Mutating a minibinder against PTS glucose transporter subunit IIA

The starting design was a helical minibinder of 64 residues, aimed at the PTS glucose transporter subunit IIA from Erysipelotrichaceae. All structures and binding outcomes here were predictions, with no measured affinities behind them.

Target sequence: MLNLFKKEIQICSPVAGRTQNIESVNDPMFSQKMMGDGIAISPSEGKFYAVESGVLSAFFPTMHAYGITCDNGVEILVHLGIDTVNANGNGFTSTKKQGDRIEKGDLIITVDLDNLKQTYDMTTMVVITNLNNKTIIKKNIDQNVTHSDTILTLK

Starting binder sequence: QSRAAKALILLFIAELIKNEFKKTGNFEEALEKFADRLDEVEKNDPELYEKLMEILEKLKKAYQ

Folding the sequences together gives this model.
């Protein structure tokens, strides 16, 4: 059967860097997909962007993670680094607030990447926390990307 | 609250307990330290609590 009404959804990288399988992350909470399936990025820059359009439905004061409820109903968590909750917001800045409307490619968080890397593994995880009856059909693994590049395709 | 906001709350509490376990090597003591937070989640959102406890059990096994 042709599924002509089912639209592919493209999720962009939140950050410039190099993609890797989420299973390779040095944290079993992510590598064992306890939070969901997804992809990881080793960041080369400190600007983190909206991976899809929607509402910034989760944004804690520590700024180490943000969640998007996408217009298509998919829910996505972007987690900046490993154990970075322990930075307690130090080295993170943002002009966004929980509840904000955001568009794909909007800047969400800026981090002092060079400083944070002195203490933390800054590998970033993009996790689909609600697939909304979709399936991840492609992961763009082992590629150099910018925030405009697709890293996951859902259908 | 959205599922994304609930996932972030779940992540935050799981991270706190994971970090305490890594310091002490005792998962039950780590749970006990955060018992009030766990009780609050159970009271306010039993479904989220069940998901949280599932993740904590998986974390316990992953660090064995």
């Amino acid at each position: 059967m042709l599924n002509l009404f089912k639209k592919e959804i493209q999720i962009c990288s939140p950050v410039a860097g190099r993609t890797q399988n989420i299973e390779s992350v040095n944290d079993p909470m992510f590598s064992q997909k306890m939070m969901g399936d997804g992809i990881a990025i080793s960041p080369s820059e400190g600007k983190f962007y909206a991976v899809e359009s929607g509402v910034l439905s989760a944004f804690f004061p520590t700024m180490h993670a943000y969640g998007i409820t996408c217009d298509n109903g998919v829910e996505i968590l972007v987690h900046l680094g490993i154990d970075t909750v322990n930075a307690n917001g130090n080295g993170f800045t943002s002009t966004k607030k929980q509840g904000d409307r955001i568009e794909k490619g909007d800047l969400i968080i800026t981090v002092d990447l060079d400083n944070l890397k002195q203490t933390y593994d800054m590998t970033t995880m993009v996790v689909i926390t609600n697939l909304n009856n979709k399936t991840i059909i492609k992961k763009n693994i082992d590629q150099n990307v910018t925030h405009s590049d697709t890293i996951l395709t859902l259908k | 609250q959205s599922r994304a906001a609930k996932a972030l709350i779940l992540l935050f509490i799981a991270e706190l307990i994971k970090n305490e376990f890594k310091k002490t090597g005792n998962f039950e003591e780590a749970l006990e330290k955060f018992a009030d937070r766990l009780d609050e989640v159970e009271k306010n959102d039993p479904e989220l609590y069940e998901k949280l406890m599932e993740i904590l059990e998986k974390l316990k096994k992953a660090y064995q």

The binder's first helix lay across the target, with R3 and A4 near target N130 and E75, and L8, L10, L11 and F12 on a largely hydrophobic surface that included M35, F60, L77 and V85. Further along, binder E15 hydrogen-bonded to target H64 and H79, while K18 and K22 formed salt bridges with target aspartates. The third helix rested against target P28, M29 and M34. Each step was made on the working design, meaning the best so far, and compared with it. Mutated residues are always the binder's.

Step 1. L8Y and N19T changed a leucine that lay on target A58, F59 and F60 and an asparagine that hydrogen-bonded to target N86. The pair was predicted to be neutral and was not kept. Y8 exchanged F59 for P61, and T19 touched N86 without the hydrogen bond. Both sites seemed to allow some variety, although opposing effects could have cancelled.

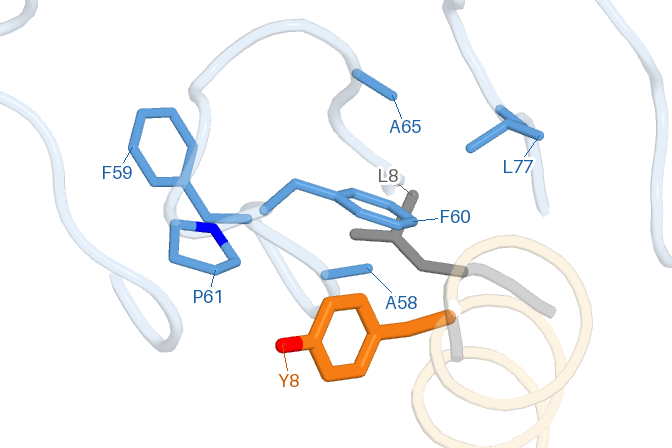
L8Y beside target A58, F59, F60 and P61, with the old side chain gray, the new one orange and target residues blue. In every panel, a dashed line is a polar contact in that particular model; some don't hold up in repeat predictions, and the text doesn't count them.

Step 2. E15D came with A62K. The glutamate had hydrogen-bonded to target H64 and H79 and packed against M29 and V85, while the alanine touched target P28. Predicted affinity fell sharply. K62 still met P28, but D15 lost both histidine bonds and sat near the like charges of target D27 and D83. Aspartate is one carbon shorter, so it plausibly suffered repulsion without reaching its partners, though the lysine may have contributed.

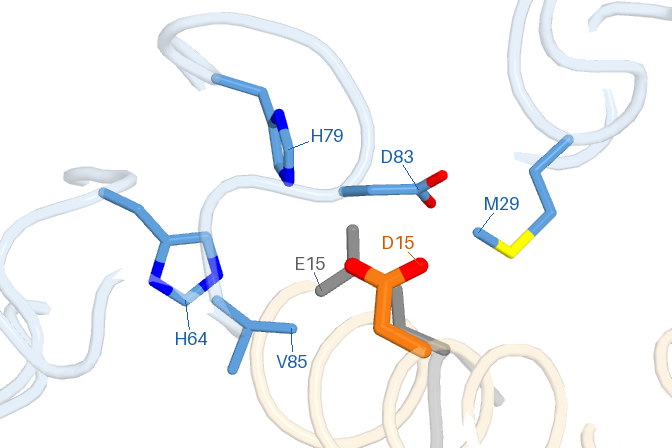
E15D with target M29, H64, H79, D83 and V85.

Step 3. L8M and L11R replaced the leucine on target A58, F59 and F60 and the one on M35, L77 and H79. This variant was predicted to bind worse. M8 reached target A65, Y66 and L77, and R11 formed a salt bridge with D27 while lying against M29, F30, M35 and H79. Binder E15 lost its contact with M29. The salt bridge may not have repaid the cost of putting a charge among hydrophobic residues, but neither mutation was tested alone.

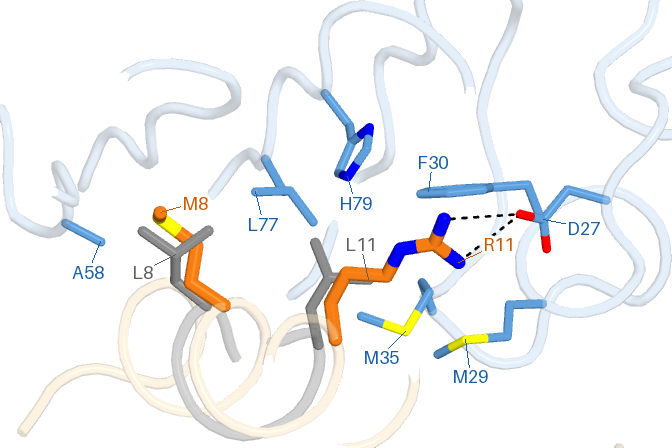
L8M and L11R among target D27, M29, F30, M35, A58, L77 and H79.

Step 4. L10I, E15D, N19W and K58A went in together. L10 had touched target M35, E15 the two histidines, N19 target N86, and K58 target M34. The set was predicted to be deleterious. I10 and A58 kept their predecessors' partners, and W19 lay on D83 and N86. D15 again lacked the histidine bonds and sat near D27 and D83, which made it the leading suspect.

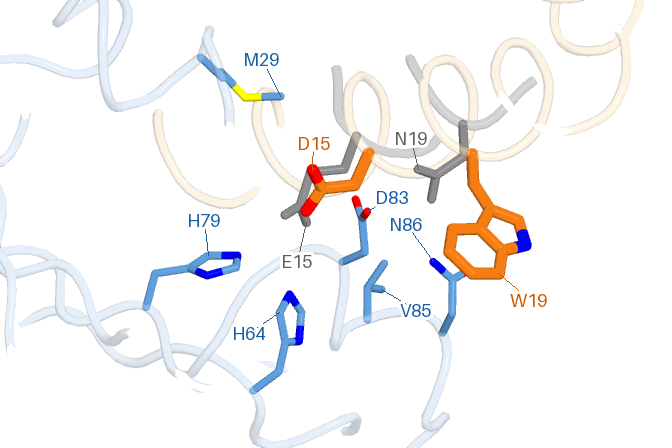
E15D and N19W near target M29, H64, H79, D83, V85 and N86.

Step 5. This step combined A4F, A5T, L8I and K58Y. A4 had a backbone hydrogen bond to target E75, A5 grazed S57 and A58, L8 lay on A58, F59 and F60, and K58 touched M34. Predicted affinity dropped. F4 spread over target S57, A58, G67, E75, I76 and T129, and Y58 added P28 and Q32. However, T5 had no lasting contact, I8 lost F59, and binder L59 left M34. The contacts did not single out a cause.

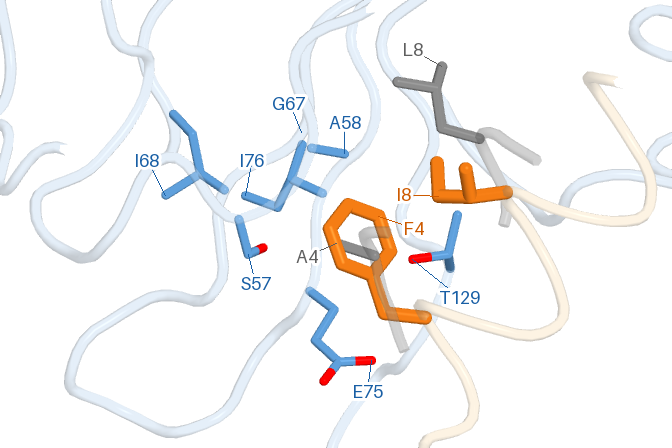
A4F and L8I with target S57, A58, G67, E75, I76 and T129.

Step 6. A35G altered a residue in the second helix that had no steady contact with the target. It was predicted to be harmless, and the working design stayed as it was. G35 was equally uninvolved, although binder L11 lost its contact with target M35. Glycine tends to destabilize helices, but no cost was apparent here.

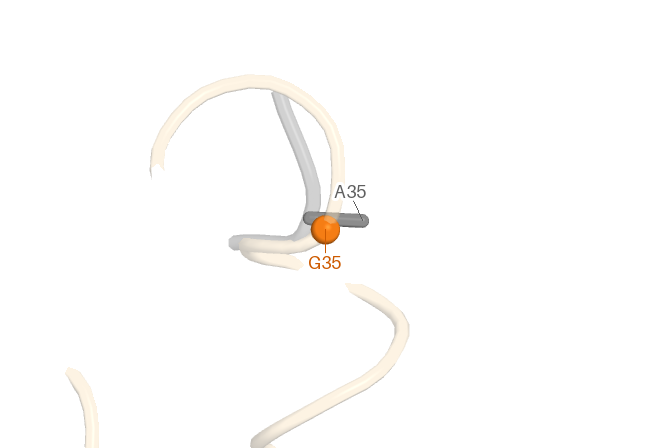
A35G, with no target residue near enough to be drawn.

Step 7. L11V shortened the side chain that sat on target M35, L77 and H79. Predicted affinity was essentially unchanged, so the leucine stayed. V11 touched M29, F30 and M35, while binder L8 picked up L77. A smaller hydrophobic residue was apparently enough, perhaps because its neighbor covered some of the vacated surface.

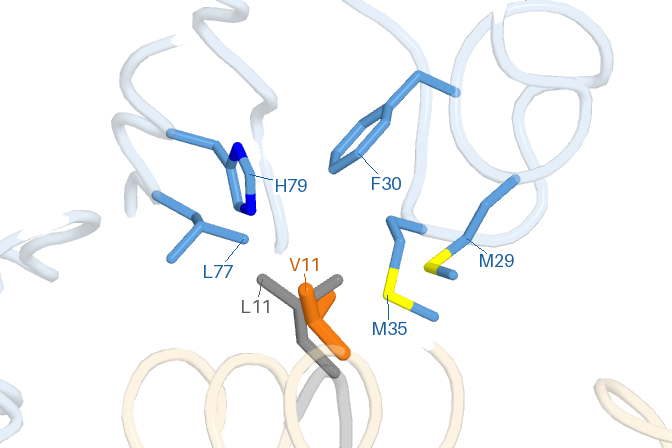
L11V with target M29, F30, M35, L77 and H79.

Step 8. A7K, I9F, L11E and A62G were made at once. A7 had touched target T129, I9 had no regular partner, L11 lay on M35, L77 and H79, and A62 met P28. The variant was predicted to bind far worse. It could not be placed on the target with confidence, so there were no new contacts to interpret. A carboxylate at the hydrophobic site of L11 was a plausible cause, but the other mutations could not be cleared.

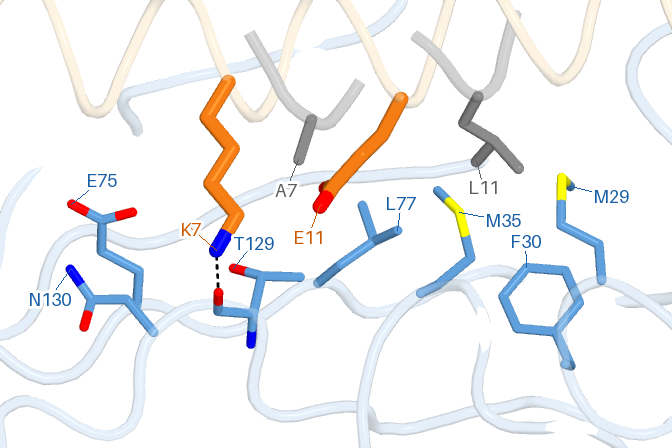
L11E and A7K, shown with target M29, F30, M35, E75, L77, T129 and N130.

Step 9. A5S added a hydroxyl to an alanine that only brushed target S57 and A58. The change was predicted to be neutral and was left behind. S5 remained just as marginal, probably too short to find a partner. Binder R3 lost N130, A4 its bond to E75, and L8 its contact with F59, suggesting that these were dispensable.

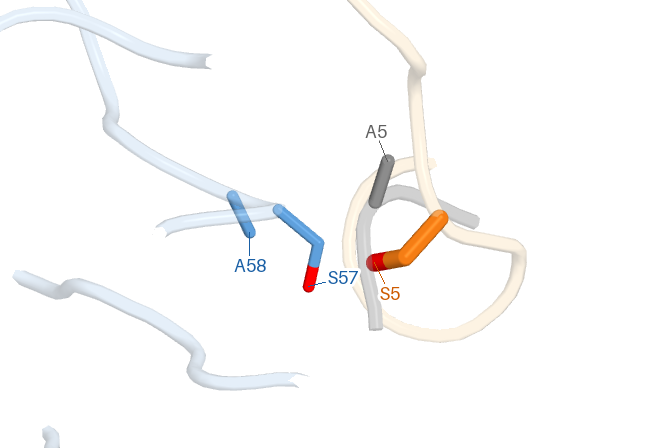
A5S next to target S57 and A58.

Step 10. E15W and K58M replaced the glutamate bonded to target H64 and H79 and the lysine resting on M34. Together they were predicted to be harmful. M58 spread across P28, M29, Q32 and M34, while W15 lay on D83, V85 and N86 with neither histidine bond. Binder L11 also lost H79. As with aspartate, the missing hydrogen bonds offered a likely explanation, though position 15 had again not been changed alone.

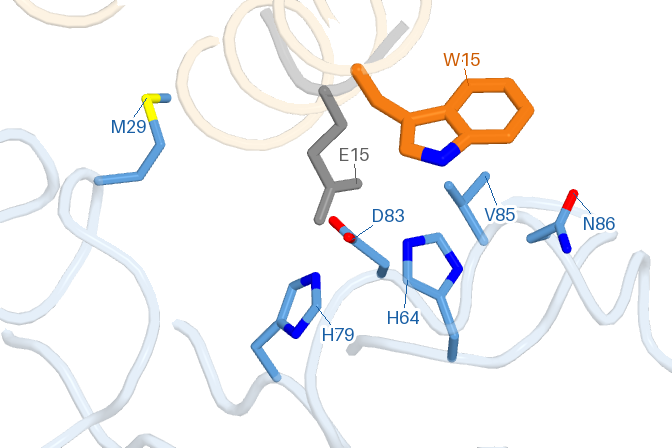
E15W with target M29, H64, H79, D83, V85 and N86.

Step 11. L10Y put an aromatic ring in place of a leucine whose partner was target M35. Predicted affinity fell. Y10 touched the same methionine and gained nothing, so the contacts did not explain the loss. The ring may have fitted less comfortably than leucine's branched side chain.

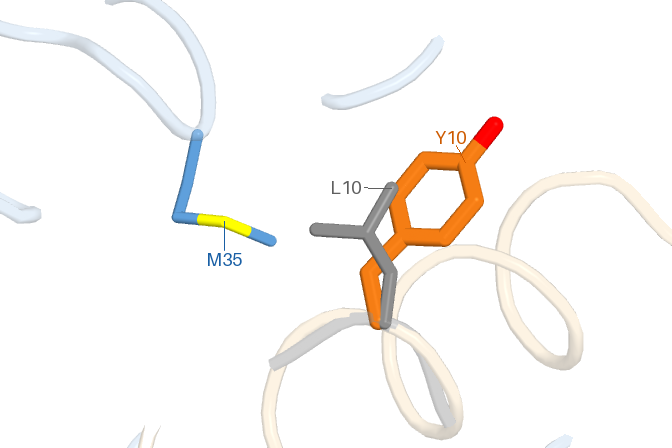
L10Y against target M35.

Step 12. L11F and A62L enlarged the residue on target M35, L77 and H79 and the one on P28. The pair was predicted to bind worse. F11 added M29, F30 and F60, and L62 stayed on P28, but binder L8 lost F59 and F60, and R3 lost N130. The phenylalanine may have displaced its neighbor from F60, although L62 could also have been responsible.

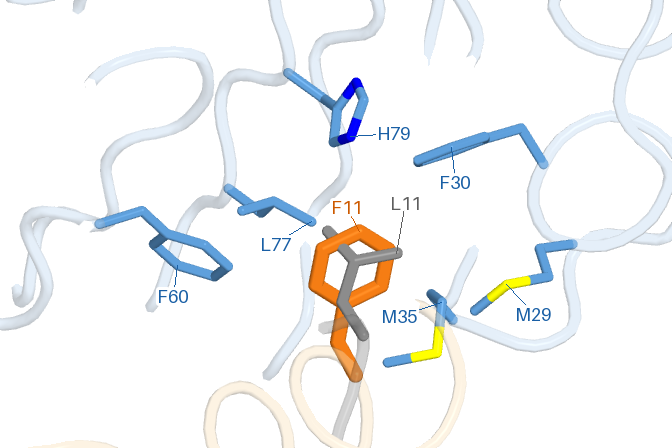
L11F among target M29, F30, M35, F60, L77 and H79.

Step 13. Here the mutations were A7L, A14M, L59Y and Y63F. A7 had touched target T129, A14 skimmed M29, L59 lay on M29 and M34, and Y63 met P28. The combination was predicted to be deleterious. L7 and F63 kept the same partners, M14 packed on M29 and M35, Y59 added P28, and binder R3 gained a salt bridge to E75. Meanwhile binder L8 lost F59, L11 lost H79 and E15 lost M29, so the added bulk may have shifted the first helix.

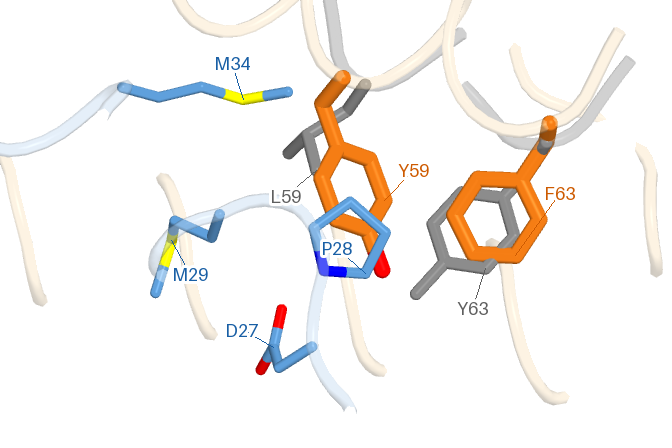
L59Y and Y63F beside target D27, P28, M29 and M34.

Step 14. L10F returned to the leucine on target M35. This mutation was predicted to be harmful. F10 still touched M35, while binder R3 lost N130 and L11 lost H79. Since phenylalanine and tyrosine had each lowered predicted affinity alone, the ring itself was a likelier problem than tyrosine's hydroxyl.

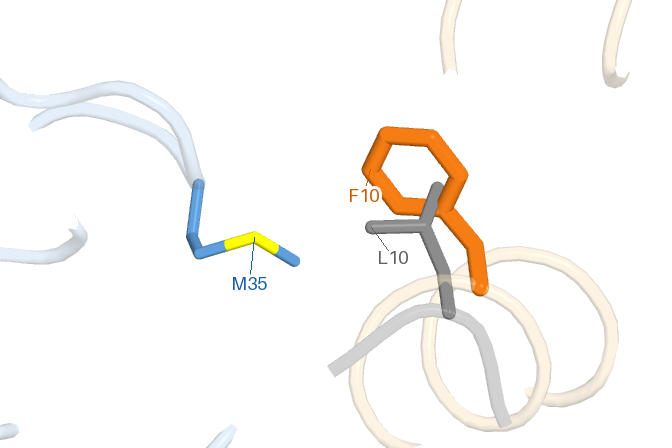
L10F against target M35.

Step 15. A4M and A5E lengthened two alanines, one bonded through its backbone to target E75 and the other barely reaching S57 and A58. Predicted affinity rose, and this became the working design. M4 packed on target S57, A58, G67, E75 and I76, E5 hydrogen-bonded to Q98, and binder R3 traded N130 for a salt bridge with E75. Methionine probably filled space that alanine left empty, and glutamate reached a partner that serine and threonine had not. Their separate shares were unknown.

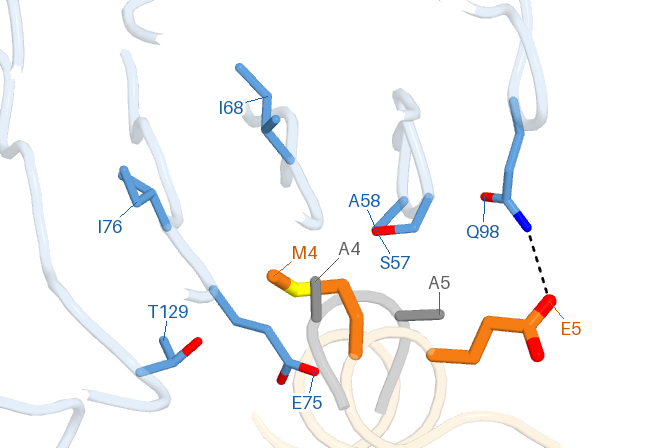
A4M and A5E with target S57, A58, E75, I76 and Q98.

Step 16. F12T swapped the ring lying on target F60 and V85 for a small polar side chain. It was predicted to be beneficial and was carried forward. T12 kept V85 and hydrogen-bonded to target H64. Around it, binder I9 picked up F60, L11 exchanged F60 for F30, and M4 moved from A58 and I76 toward L77. Threonine likely suited this border between polar and hydrophobic surface, offering a hydroxyl to the histidine and a methyl to the valine. Removing the ring may also have let the helix settle.

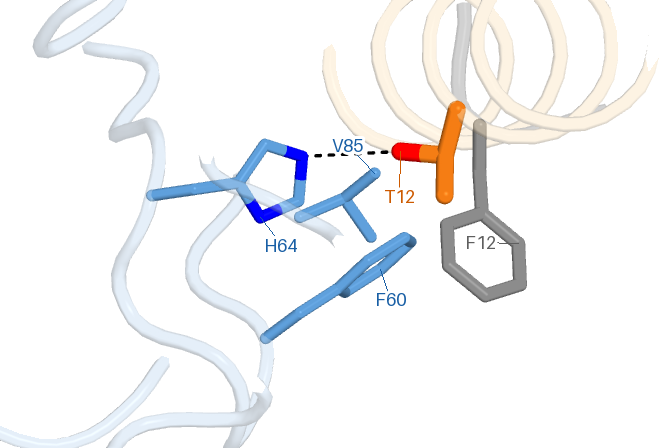
F12T with target F60, H64 and V85.

Step 17. L11V, N19I, P46E and I55V were applied together. In the working design, L11 touched target F30, M35 and H79, N19 touched D83, P46 had no stable contact, and I55 grazed M34 and M35. The variant was predicted to bind better and became the working design. V11 sat on M35 and L77, I19 on D83 and N86, and V55 on M35, while E46 stayed out of the interface. Binder E15 gained a hydrogen bond to the backbone of V85, and T12 packed against H64. The smaller valines may have allowed closer seating, but L11V alone had earlier been predicted to be neutral, and no single mutation could be credited.

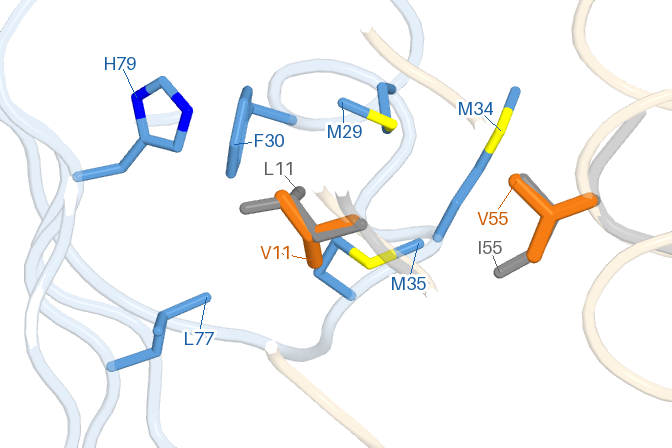
L11V and I55V near target M29, F30, M34, M35, L77 and H79.

Step 18. M4I replaced the methionine lying across target S57, G67, E75, I76 and L77. Predicted affinity held steady, and methionine was retained. I4 gave up I76 but reached A58 and T129, and binder L8 gained L77. The site seemed to accept either shape of medium-sized aliphatic side chain.

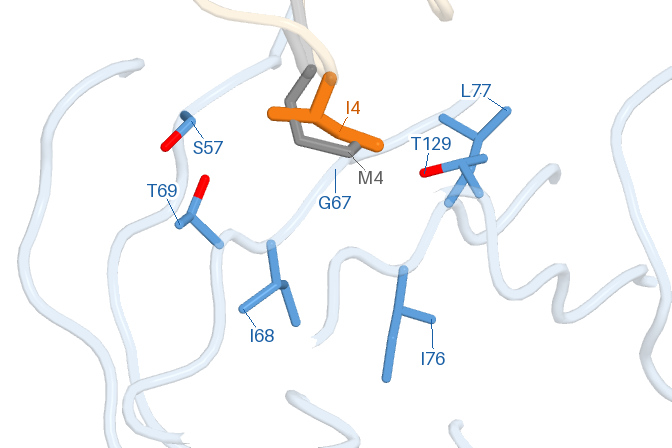
M4I with target S57, G67, I76, L77 and T129.

Step 19. A7V enlarged an alanine that by then had no consistent contact with the target. It was predicted to be harmless and was not adopted. V7 only brushed target L77 and T129, probably burying too little surface to matter. Binder S2 gained a hydrogen bond to the backbone of S57 and V55 touched M29, with no evident benefit.

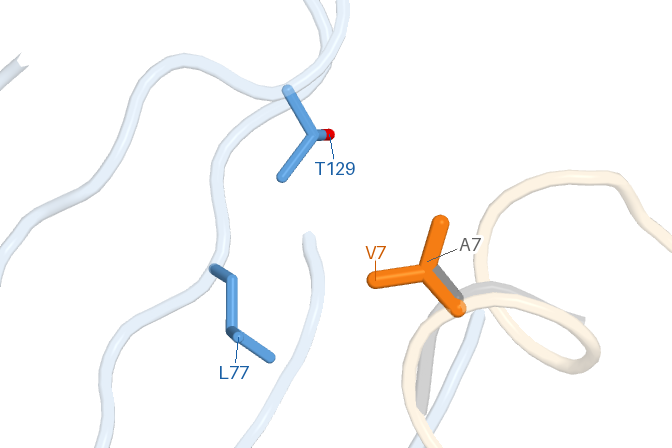
A7V near target L77 and T129.

The best design overall came from step 17 and carried A4M, A5E, L11V, F12T, N19I, P46E and I55V. It was predicted to bind far better than the starting design, with a confidently modelled interface.

Final binder sequence: QSRMEKALILVTIAELIKIEFKKTGNFEEALEKFADRLDEVEKNDEELYEKLMEVLEKLKKAYQ

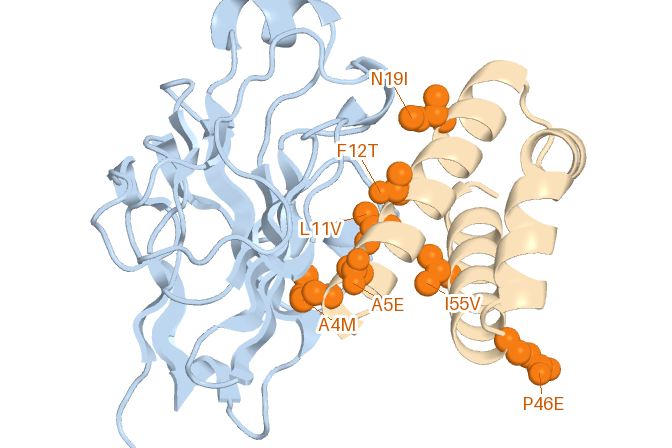
The whole final complex, with the target pale blue, the binder pale orange and the side chains that differ from the start as orange spheres.

The predictions favored a first helix with polar anchors and moderately sized hydrophobic residues. Binder E15 ended up hydrogen-bonded to target H79 and the backbone of D83, T84 and V85, despite the nearby charge of D83. Next to it, threonine at position 12 bonded to H64 and gave the only predicted gain traceable to a single mutation. Binder K18 and K22 supplied positive charge for target D27 and D83, though neither was varied.

At the helix's other end, the predictions favored methionine or isoleucine at position 4 against target G67 and L77, accompanied by E5 on Q98 and R3 on E75. In between, binder L8 and I9 covered F60, while leucine at 10 and leucine or valine at 11 suited M35. The third helix added V55, K58, L59, A62 and Y63 along target P28, M29, M34 and M35.

The clearest thing to avoid was an aromatic ring at position 10. Aspartate or tryptophan at 15, and a charge or a ring at 11, also went with lower predicted affinity, though always alongside other mutations. Touching more of the target was no guarantee of better predicted binding, and the favored design had become smaller at positions 11, 12 and 55.